# Substitutions in a nanobody directed at a MoaD/ThiS family protein

The target was a MoaD/ThiS family protein from an Anaerolineae bacterium.

Target sequence: MNPFHPFPQSVDSALLQVGVRMANAMHVRVRIFATLLRHVPDLRPGTFLDMDLPQGATILDLIQRLQLPVEEVKVAFVNGRSRPFDWPLQEGDEVGLFPAIAGG

Starting nanobody, numbered sequentially along the chain: QVQLVESGGGLVQAGDSLRLACAASGITSRIDAMGWFRQAPGKEREYIARISVDVGATYYADSVKGRYTISRDNAKNTAYLQMNSLKPEDTANYYCAAALFIASENVEDSFRYWGQGTQVTVSS

Predicted starting complex, target first:
Amino acid sequence: MNPFHPFPQSVDSALLQVGVRMANAMHVRVRIFATLLRHVPDLRPGTFLDMDLPQGATILDLIQRLQLPVEEVKVAFVNGRSRPFDWPLQEGDEVGLFPAIAGG
Amino acid sequence: QVQLVESGGGLVQAGDSLRLACAASGITSRIDAMGWFRQAPGKEREYIARISVDVGATYYADSVKGRYTISRDNAKNTAYLQMNSLKPEDTANYYCAAALFIASENVEDSFRYWGQGTQVTVSS
């Protein structure tokens, strides 16, 4: 057995360079429902959006990044469960954003 | 309304490096991602790289991974494509593109704004 099997660190350096250039981000998928769709032109109903957010971003941060009027968003679901807007999102989360039901 | 202007293309030799730039103007606050595509004569357009405007997350096609680096200067609304170890098969017209959102089911079709293209020719 050879305890001194020197694998070169050049591969690690190349991978580290790629990793250092990548932002510390997380990826989530978002569906926007009902009247909220008016704020995202050309988005077909039922389409998931891919969103890259900073680590630690919340549902509120997501709403603001989508440039949705926060007062129009009534409910947010994360992986099928309703969450408050200060809920921190995690890598791979699926988010649904729903408006208030209009009176009338 | 977003306008994109590429620059930095040219004729280089195999093994050389080249840096493309894409300046965005107009209503840039809604841009979610900027990307690079290329098209060689008689070939289909190839999606080669993307950068998320907010956080700088990147994607690369396998054909360029390890050789190309996409980056962005947020203050200038400009994306860059650093191309190293260029090969004759990298010869193409390179297009910058921008998306206001990325639809999971068709990332390439999400890019609605396009530059005019800049030619990169790599001679042996």

All structures and binding outcomes described here came from computation, and none was measured.

## S29L

The S29L mutant was predicted to grip the target more loosely than the template, the best design so far and at this point the starting sequence. In CDR1, Ser29 had formed a backbone hydrogen bond to target Gln67. Leucine only grazed that residue, and the pose shifted. Since leucine has the same backbone groups, its bulk may have moved them out of reach.

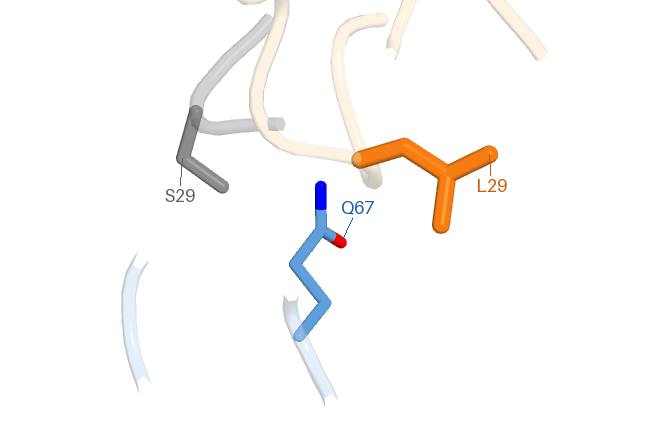
S29L near target Gln67, with the old binder overlaid on the new pose, the old side chain gray, the new one orange and target residues blue. Here and below, any dashes link polar atoms that lie close in one sampled model; the text follows the consensus of the predictions, so the two can differ.

## S104Y

With S104Y, predicted binding was weaker. Ser104 of CDR3 had paired backbones with target Phe48, packed against it, and donated or accepted further hydrogen bonds with the Phe48 backbone and target Asp50. The mutant could not be placed with confidence. A large ring probably did not fit where a small hydroxyl had lain so close to the target's main chain.

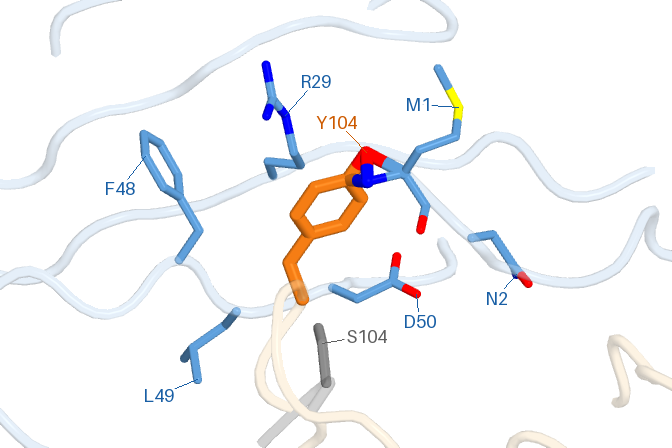
S104Y with target residues including Phe48, Leu49 and Asp50.

## R30Q and I31W

Of the template and the R30Q/I31W mutant, the template was the better predicted binder by far. In CDR1, Arg30 had rested against target Gln67, while Ile31 had no stable contact. No reliable pose emerged for the mutant, so the effects of shortening one side chain and enlarging the other remained unresolved.

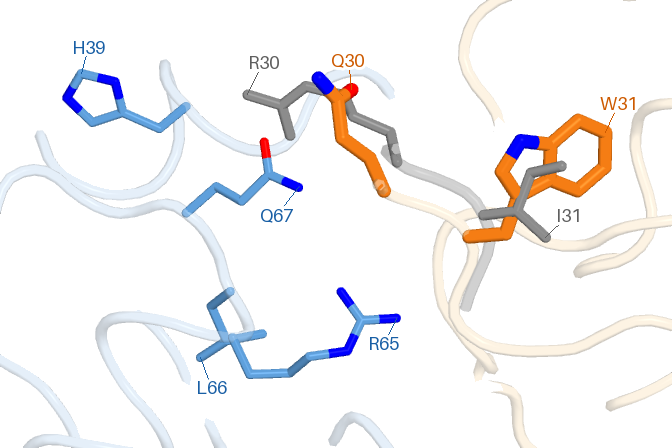
R30Q and I31W overlaid on the earlier pose, with target His39, Arg65, Leu66 and Gln67.

## D32Y and A57V

Introducing D32Y and A57V gave a mutant expected to outperform the template. Asp32 of CDR1 had only brushed target Asp50 and Met51. Tyrosine packed on Met51 and hydrogen-bonded to the backbones of target Asp50 and Asp52, with a further bond to Asp52. In CDR2, Val57 lay against target Asp52 as alanine had.

A neutral hydrogen-bond donor plausibly suited this acidic strand better than another carboxylate, although neither substitution was tested alone. Both were carried forward in the new template.

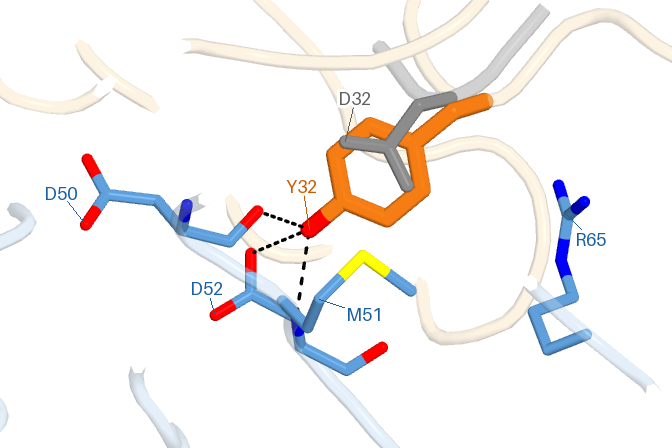
D32Y with target Asp50, Met51, Asp52 and Arg65.

## I102L

Against the target, the I102L mutant performed worse than the template in the model. Ile102 of CDR3 had both paired backbones with target Asp50 and packed against it. Leucine kept the hydrogen bond but lost the packing as the pose moved. Isoleucine's β-branch, which favors an extended backbone, may have suited this strand-like pairing better.

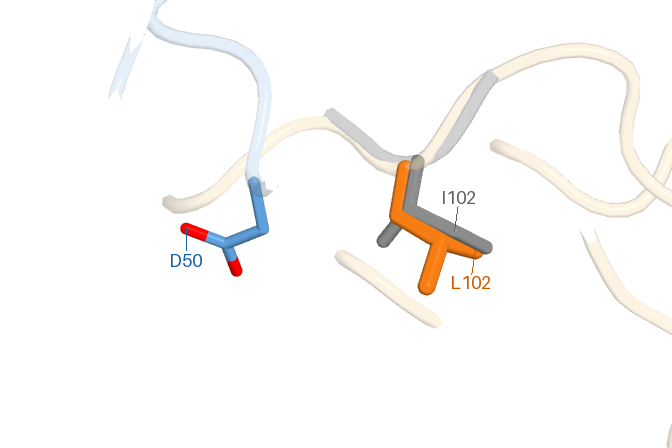
I102L with target Asp50.

## T58A

T58A tightened the predicted grip. Neither threonine nor alanine at this CDR2 position held a steady contact with the target, but the pose changed. Binder Ser52 and Tyr59 each gained a hydrogen bond to target Asp52, while binder Tyr32 gave up one to that residue and kept its bonds to the target backbone. The benefit therefore seemed indirect, perhaps a resettling of CDR2 around the carboxylate. This mutant became the template.

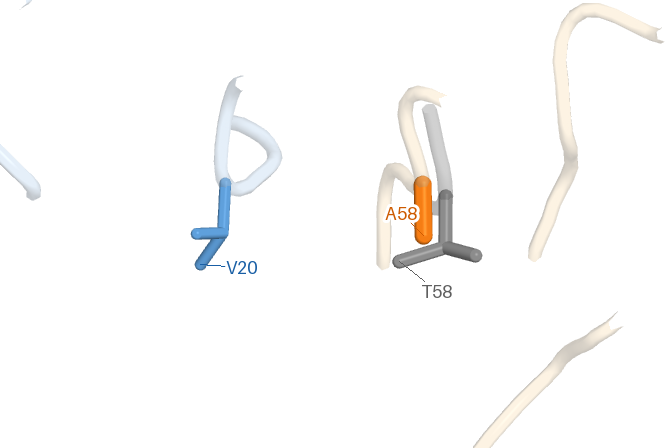
T58A with target Val20.

## S52T and R112K

With S52T and R112K together, the nanobody was predicted to bind much like the template. In CDR2, Thr52 reproduced serine's hydrogen bond and packing with target Asp52. In CDR3, Arg112 had packed on target Asp42 and formed a salt bridge with it, whereas lysine found no lasting partner. The template was retained.

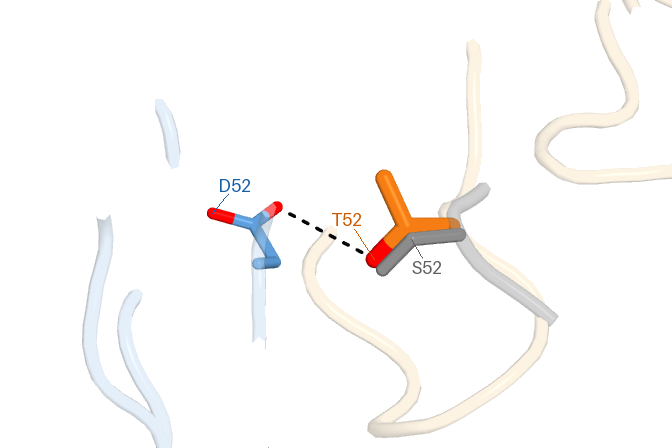
S52T with target Asp52.

## R112K

Between the template and the single R112K mutant, the prediction favored neither. Lysine preserved the positive charge but scarcely reached target Asp42, and the salt bridge was again lost. That ion pair apparently contributed little, as is common where water competes for both charges.

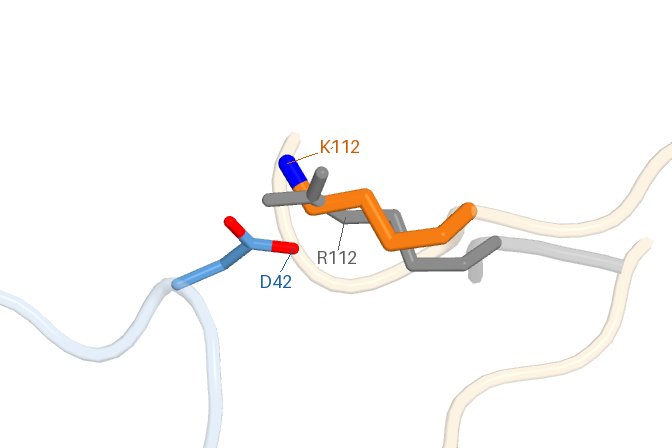
R112K with target Asp42.

## Y59F

Making Y59F left the template the better predicted binder. Tyr59 of CDR2 had packed on target Phe4 and Asp52 and hydrogen-bonded to the latter. Phenylalanine lacks only the hydroxyl, yet it kept none of these contacts, and the pose shifted. The hydroxyl probably tethered the ring where it could pack.

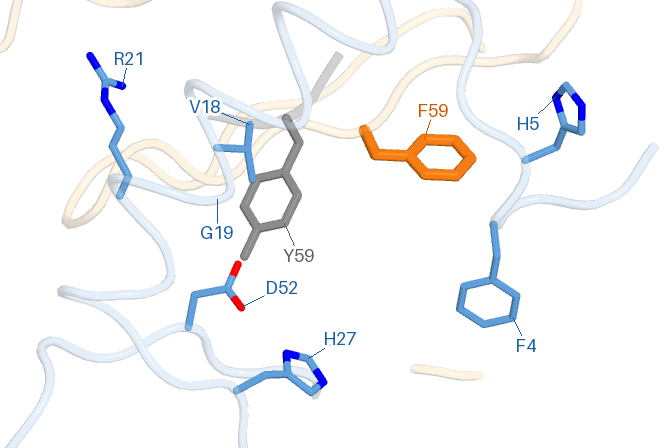
Y59F with target residues including Phe4, His5, His27 and Asp52.

## D54Y and F101L

The D54Y/F101L mutant fell below the template in predicted binding. Asp54 of CDR2 had formed a salt bridge with target Arg65, which tyrosine exchanged for packing on target Leu53, Pro54 and Arg65. Phe101 of CDR3 had covered target Val40, Leu43 and Leu49, of which leucine reached only the last two.

The pose moved, and binder Ile31 lost a backbone hydrogen bond to target Arg65. The loosened hold on that arginine was a plausible cause, but the substitutions were not separated.

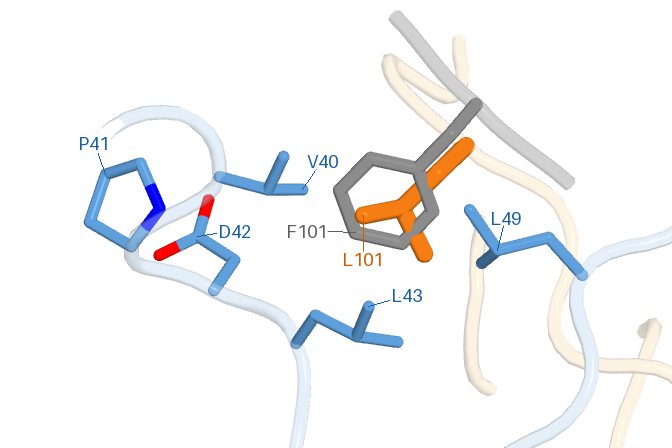
F101L with target Val40, Pro41, Asp42, Leu43 and Leu49.

## V55T and F101I

The modelled grip of the V55T/F101I mutant was far looser than the template's. In CDR2, Thr55 retained valine's contacts with target Ala25, Asp52, Leu53 and Pro54. Ile101 retained phenylalanine's contacts and also touched target Asp42. The pose shifted, and binder Tyr32 lost its bond to the backbone of target Asp50.

These changes hardly explained so large a decline. A hydroxyl on a mostly nonpolar patch may have been costly, but either substitution could have been responsible.

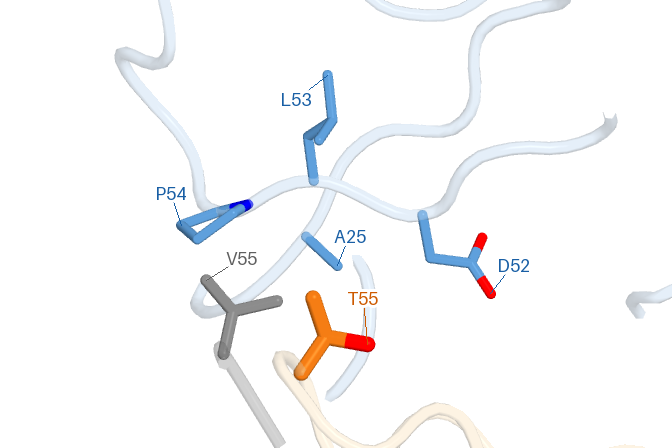
V55T with target Ala25, Asp52, Leu53 and Pro54.

## S52T

On its own, S52T gave predicted binding like the template's. Although the pose shifted, threonine still packed on target Asp52 and hydrogen-bonded to it. The position evidently had room for an extra methyl group beside the hydroxyl, but gained nothing from it.

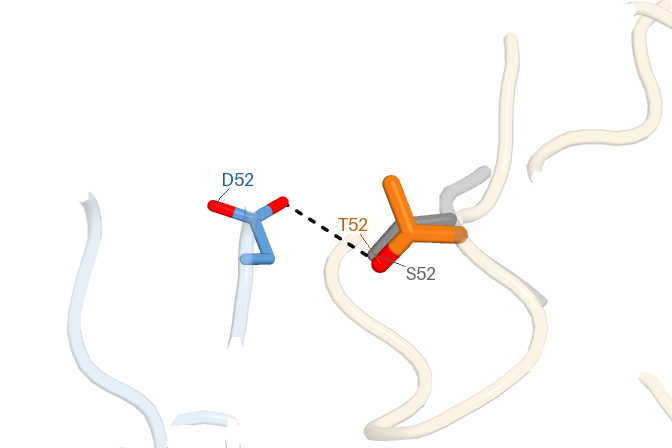
S52T with target Asp52.

## F101V

Neither the template nor the F101V mutant emerged as the better predicted binder. Valine kept target Val40 and Leu49 but fell short of Leu43, and in the altered pose binder Tyr32 lost its bond to the backbone of target Asp50. This hydrophobic patch thus seemed not to require an aromatic ring. The same Tyr32 bond had been lost with V55T/F101I, so its loss alone was unlikely to explain that decline.

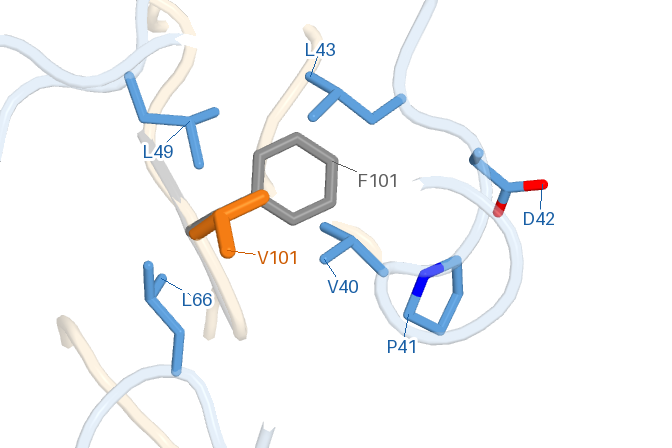
F101V with target residues including Val40, Leu43 and Leu49.

## F101Y

F101Y produced a mutant expected to match the template. With a shift in pose, tyrosine preserved all the packing of Phe101 and added hydrogen bonds to the backbones of target Pro41 and Leu43. These may merely have repaid the cost of stripping water from the hydroxyl. Phenylalanine stayed in the template.

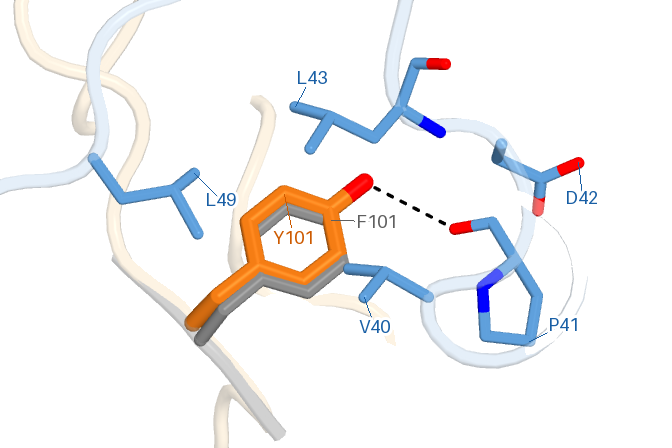
F101Y with target Val40, Pro41, Asp42, Leu43 and Leu49.

## Y59D and F101I

The Y59D/F101I mutant performed far worse than the template in the prediction. Asp59 kept none of tyrosine's contacts, and Ile101 packed on target Asp42, Leu43 and Leu49 but not Val40. As the pose moved, binder Tyr32 lost its bond to the backbone of target Asp50, and binder Ser52 its bond to target Asp52.

Removing the tyrosine and placing a negative charge near target Asp52 was a likely cause, consistent with Y59F. However, F101I appeared in both this mutant and V55T/F101I, and was never tested alone.

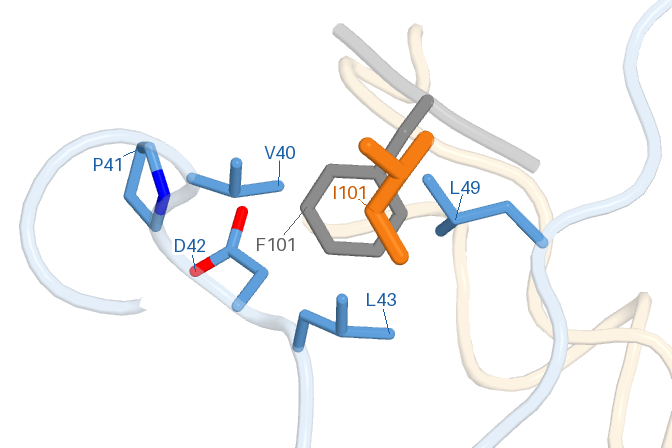
F101I with target Val40, Pro41, Asp42, Leu43 and Leu49.

## A103T

A103T left the predicted grip essentially unchanged. Ala103 of CDR3 had only skimmed target Thr47, Phe48 and Leu49. Threonine packed on Thr47, and binder Glu105 gained a salt bridge with target Arg44. In exchange, binder Ile102 stopped packing on target Asp50, and binder Ser104 lost its packing and one hydrogen bond with target Phe48. Gains and losses apparently cancelled, and the substitution was not kept.

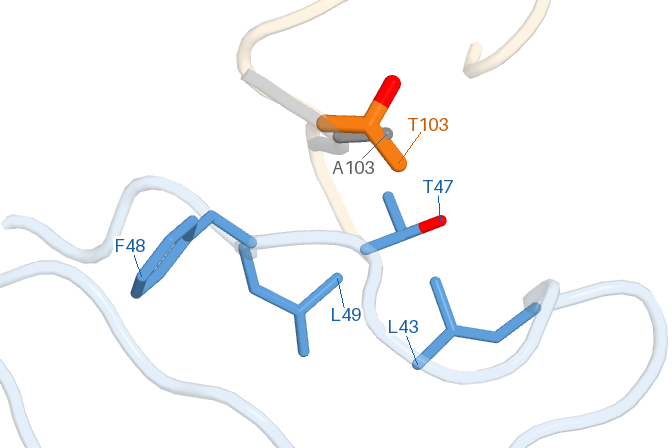
A103T with target Leu43, Thr47, Phe48 and Leu49.

## R50G

With R50G, computed binding was much weaker. Arg50 of CDR2 had made only a marginal contact with target Asp50, and glycine made none. The pose shifted, binder Tyr59 lost its hydrogen bond to target Asp52, and binder Arg30 gained one to the backbone of target His39. The arginine's direct contact could not account for the result. It may have offset the target's nearby negative charges or supported neighboring binder side chains, and glycine may also have loosened the backbone.

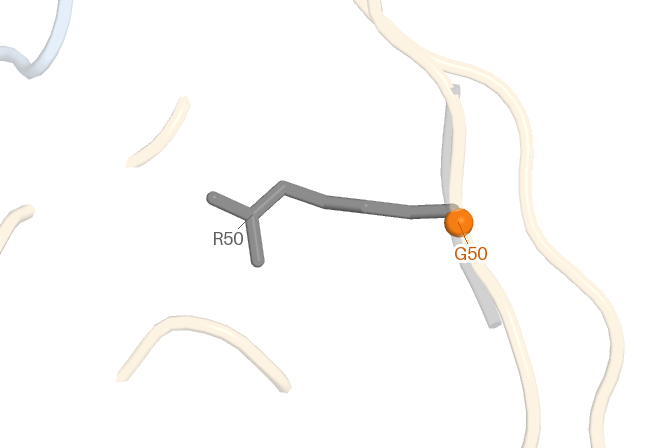
R50G, with the old binder overlaid on the new pose and no target residue near enough to be drawn.

## A58T and V107I

Of the template and the A58T/V107I mutant, the template was the better predicted binder. The restored Thr58 just grazed target Arg21, and neither valine nor isoleucine at position 107 of CDR3 held a steady contact. The pose shifted, and binder Ile31 lost its backbone bond to target Arg65. The result agreed with the earlier advantage of Ala58, although a contribution from V107I could not be excluded.

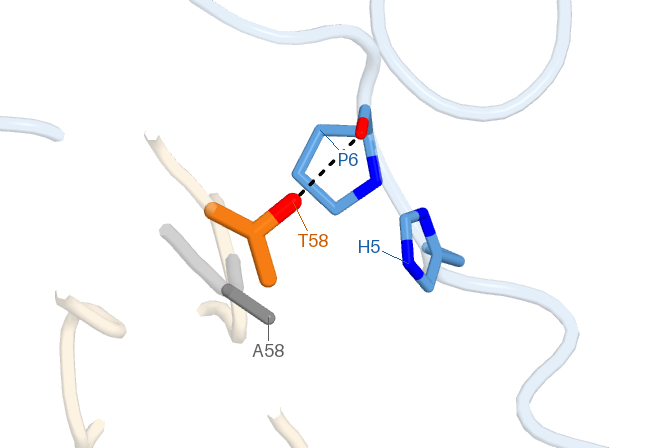
A58T with target His5 and Pro6.

## The resulting design

The best design carried D32Y, A57V and T58A. It was predicted to bind far better than the starting nanobody, with a confidently modelled interface.

Final sequence: QVQLVESGGGLVQAGDSLRLACAASGITSRIYAMGWFRQAPGKEREYIARISVDVGVAYYADSVKGRYTISRDNAKNTAYLQMNSLKPEDTANYYCAAALFIASENVEDSFRYWGQGTQVTVSS

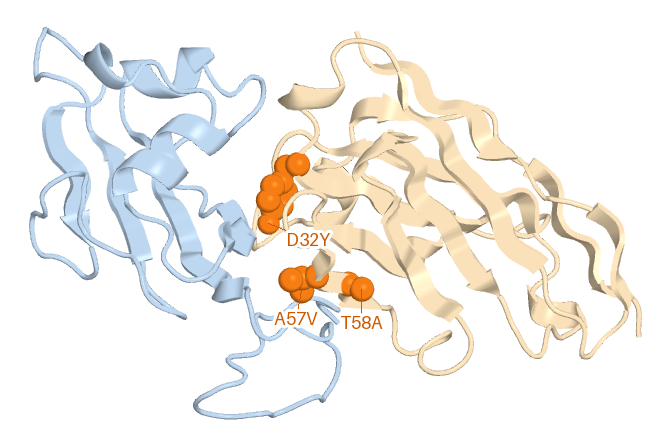
The whole final complex, with the target pale blue, the binder pale orange and side chains that differ from the start as orange spheres.

## What the target asked of a binder

The predictions favored a binder that engaged the target strand from Phe48 to Pro54. CDR3 paired with its backbone through β-branched Ile102 and small, polar Ser104. Tyr32, introduced together with Val57, also bonded to that backbone. Target Asp52 was best met by neutral hydroxyls, from tyrosine at binder position 59 and serine or threonine at 52. Arg50 and the small Ala58 were favored despite having little or no direct contact.

The target's hydrophobic patch of Val40, Leu43 and Leu49 accepted phenylalanine, tyrosine or valine at binder position 101, and lysine could replace binder Arg112. Binder Val55 on a mostly nonpolar surface and Asp54 opposite target Arg65 were prudent to keep, though each was changed only alongside another residue.

The predictions argued against bulk at binder positions 29 and 104, leucine at 102, glycine at 50 and loss of the Tyr59 hydroxyl. They also disfavored the R30Q/I31W pair and both pairs containing F101I.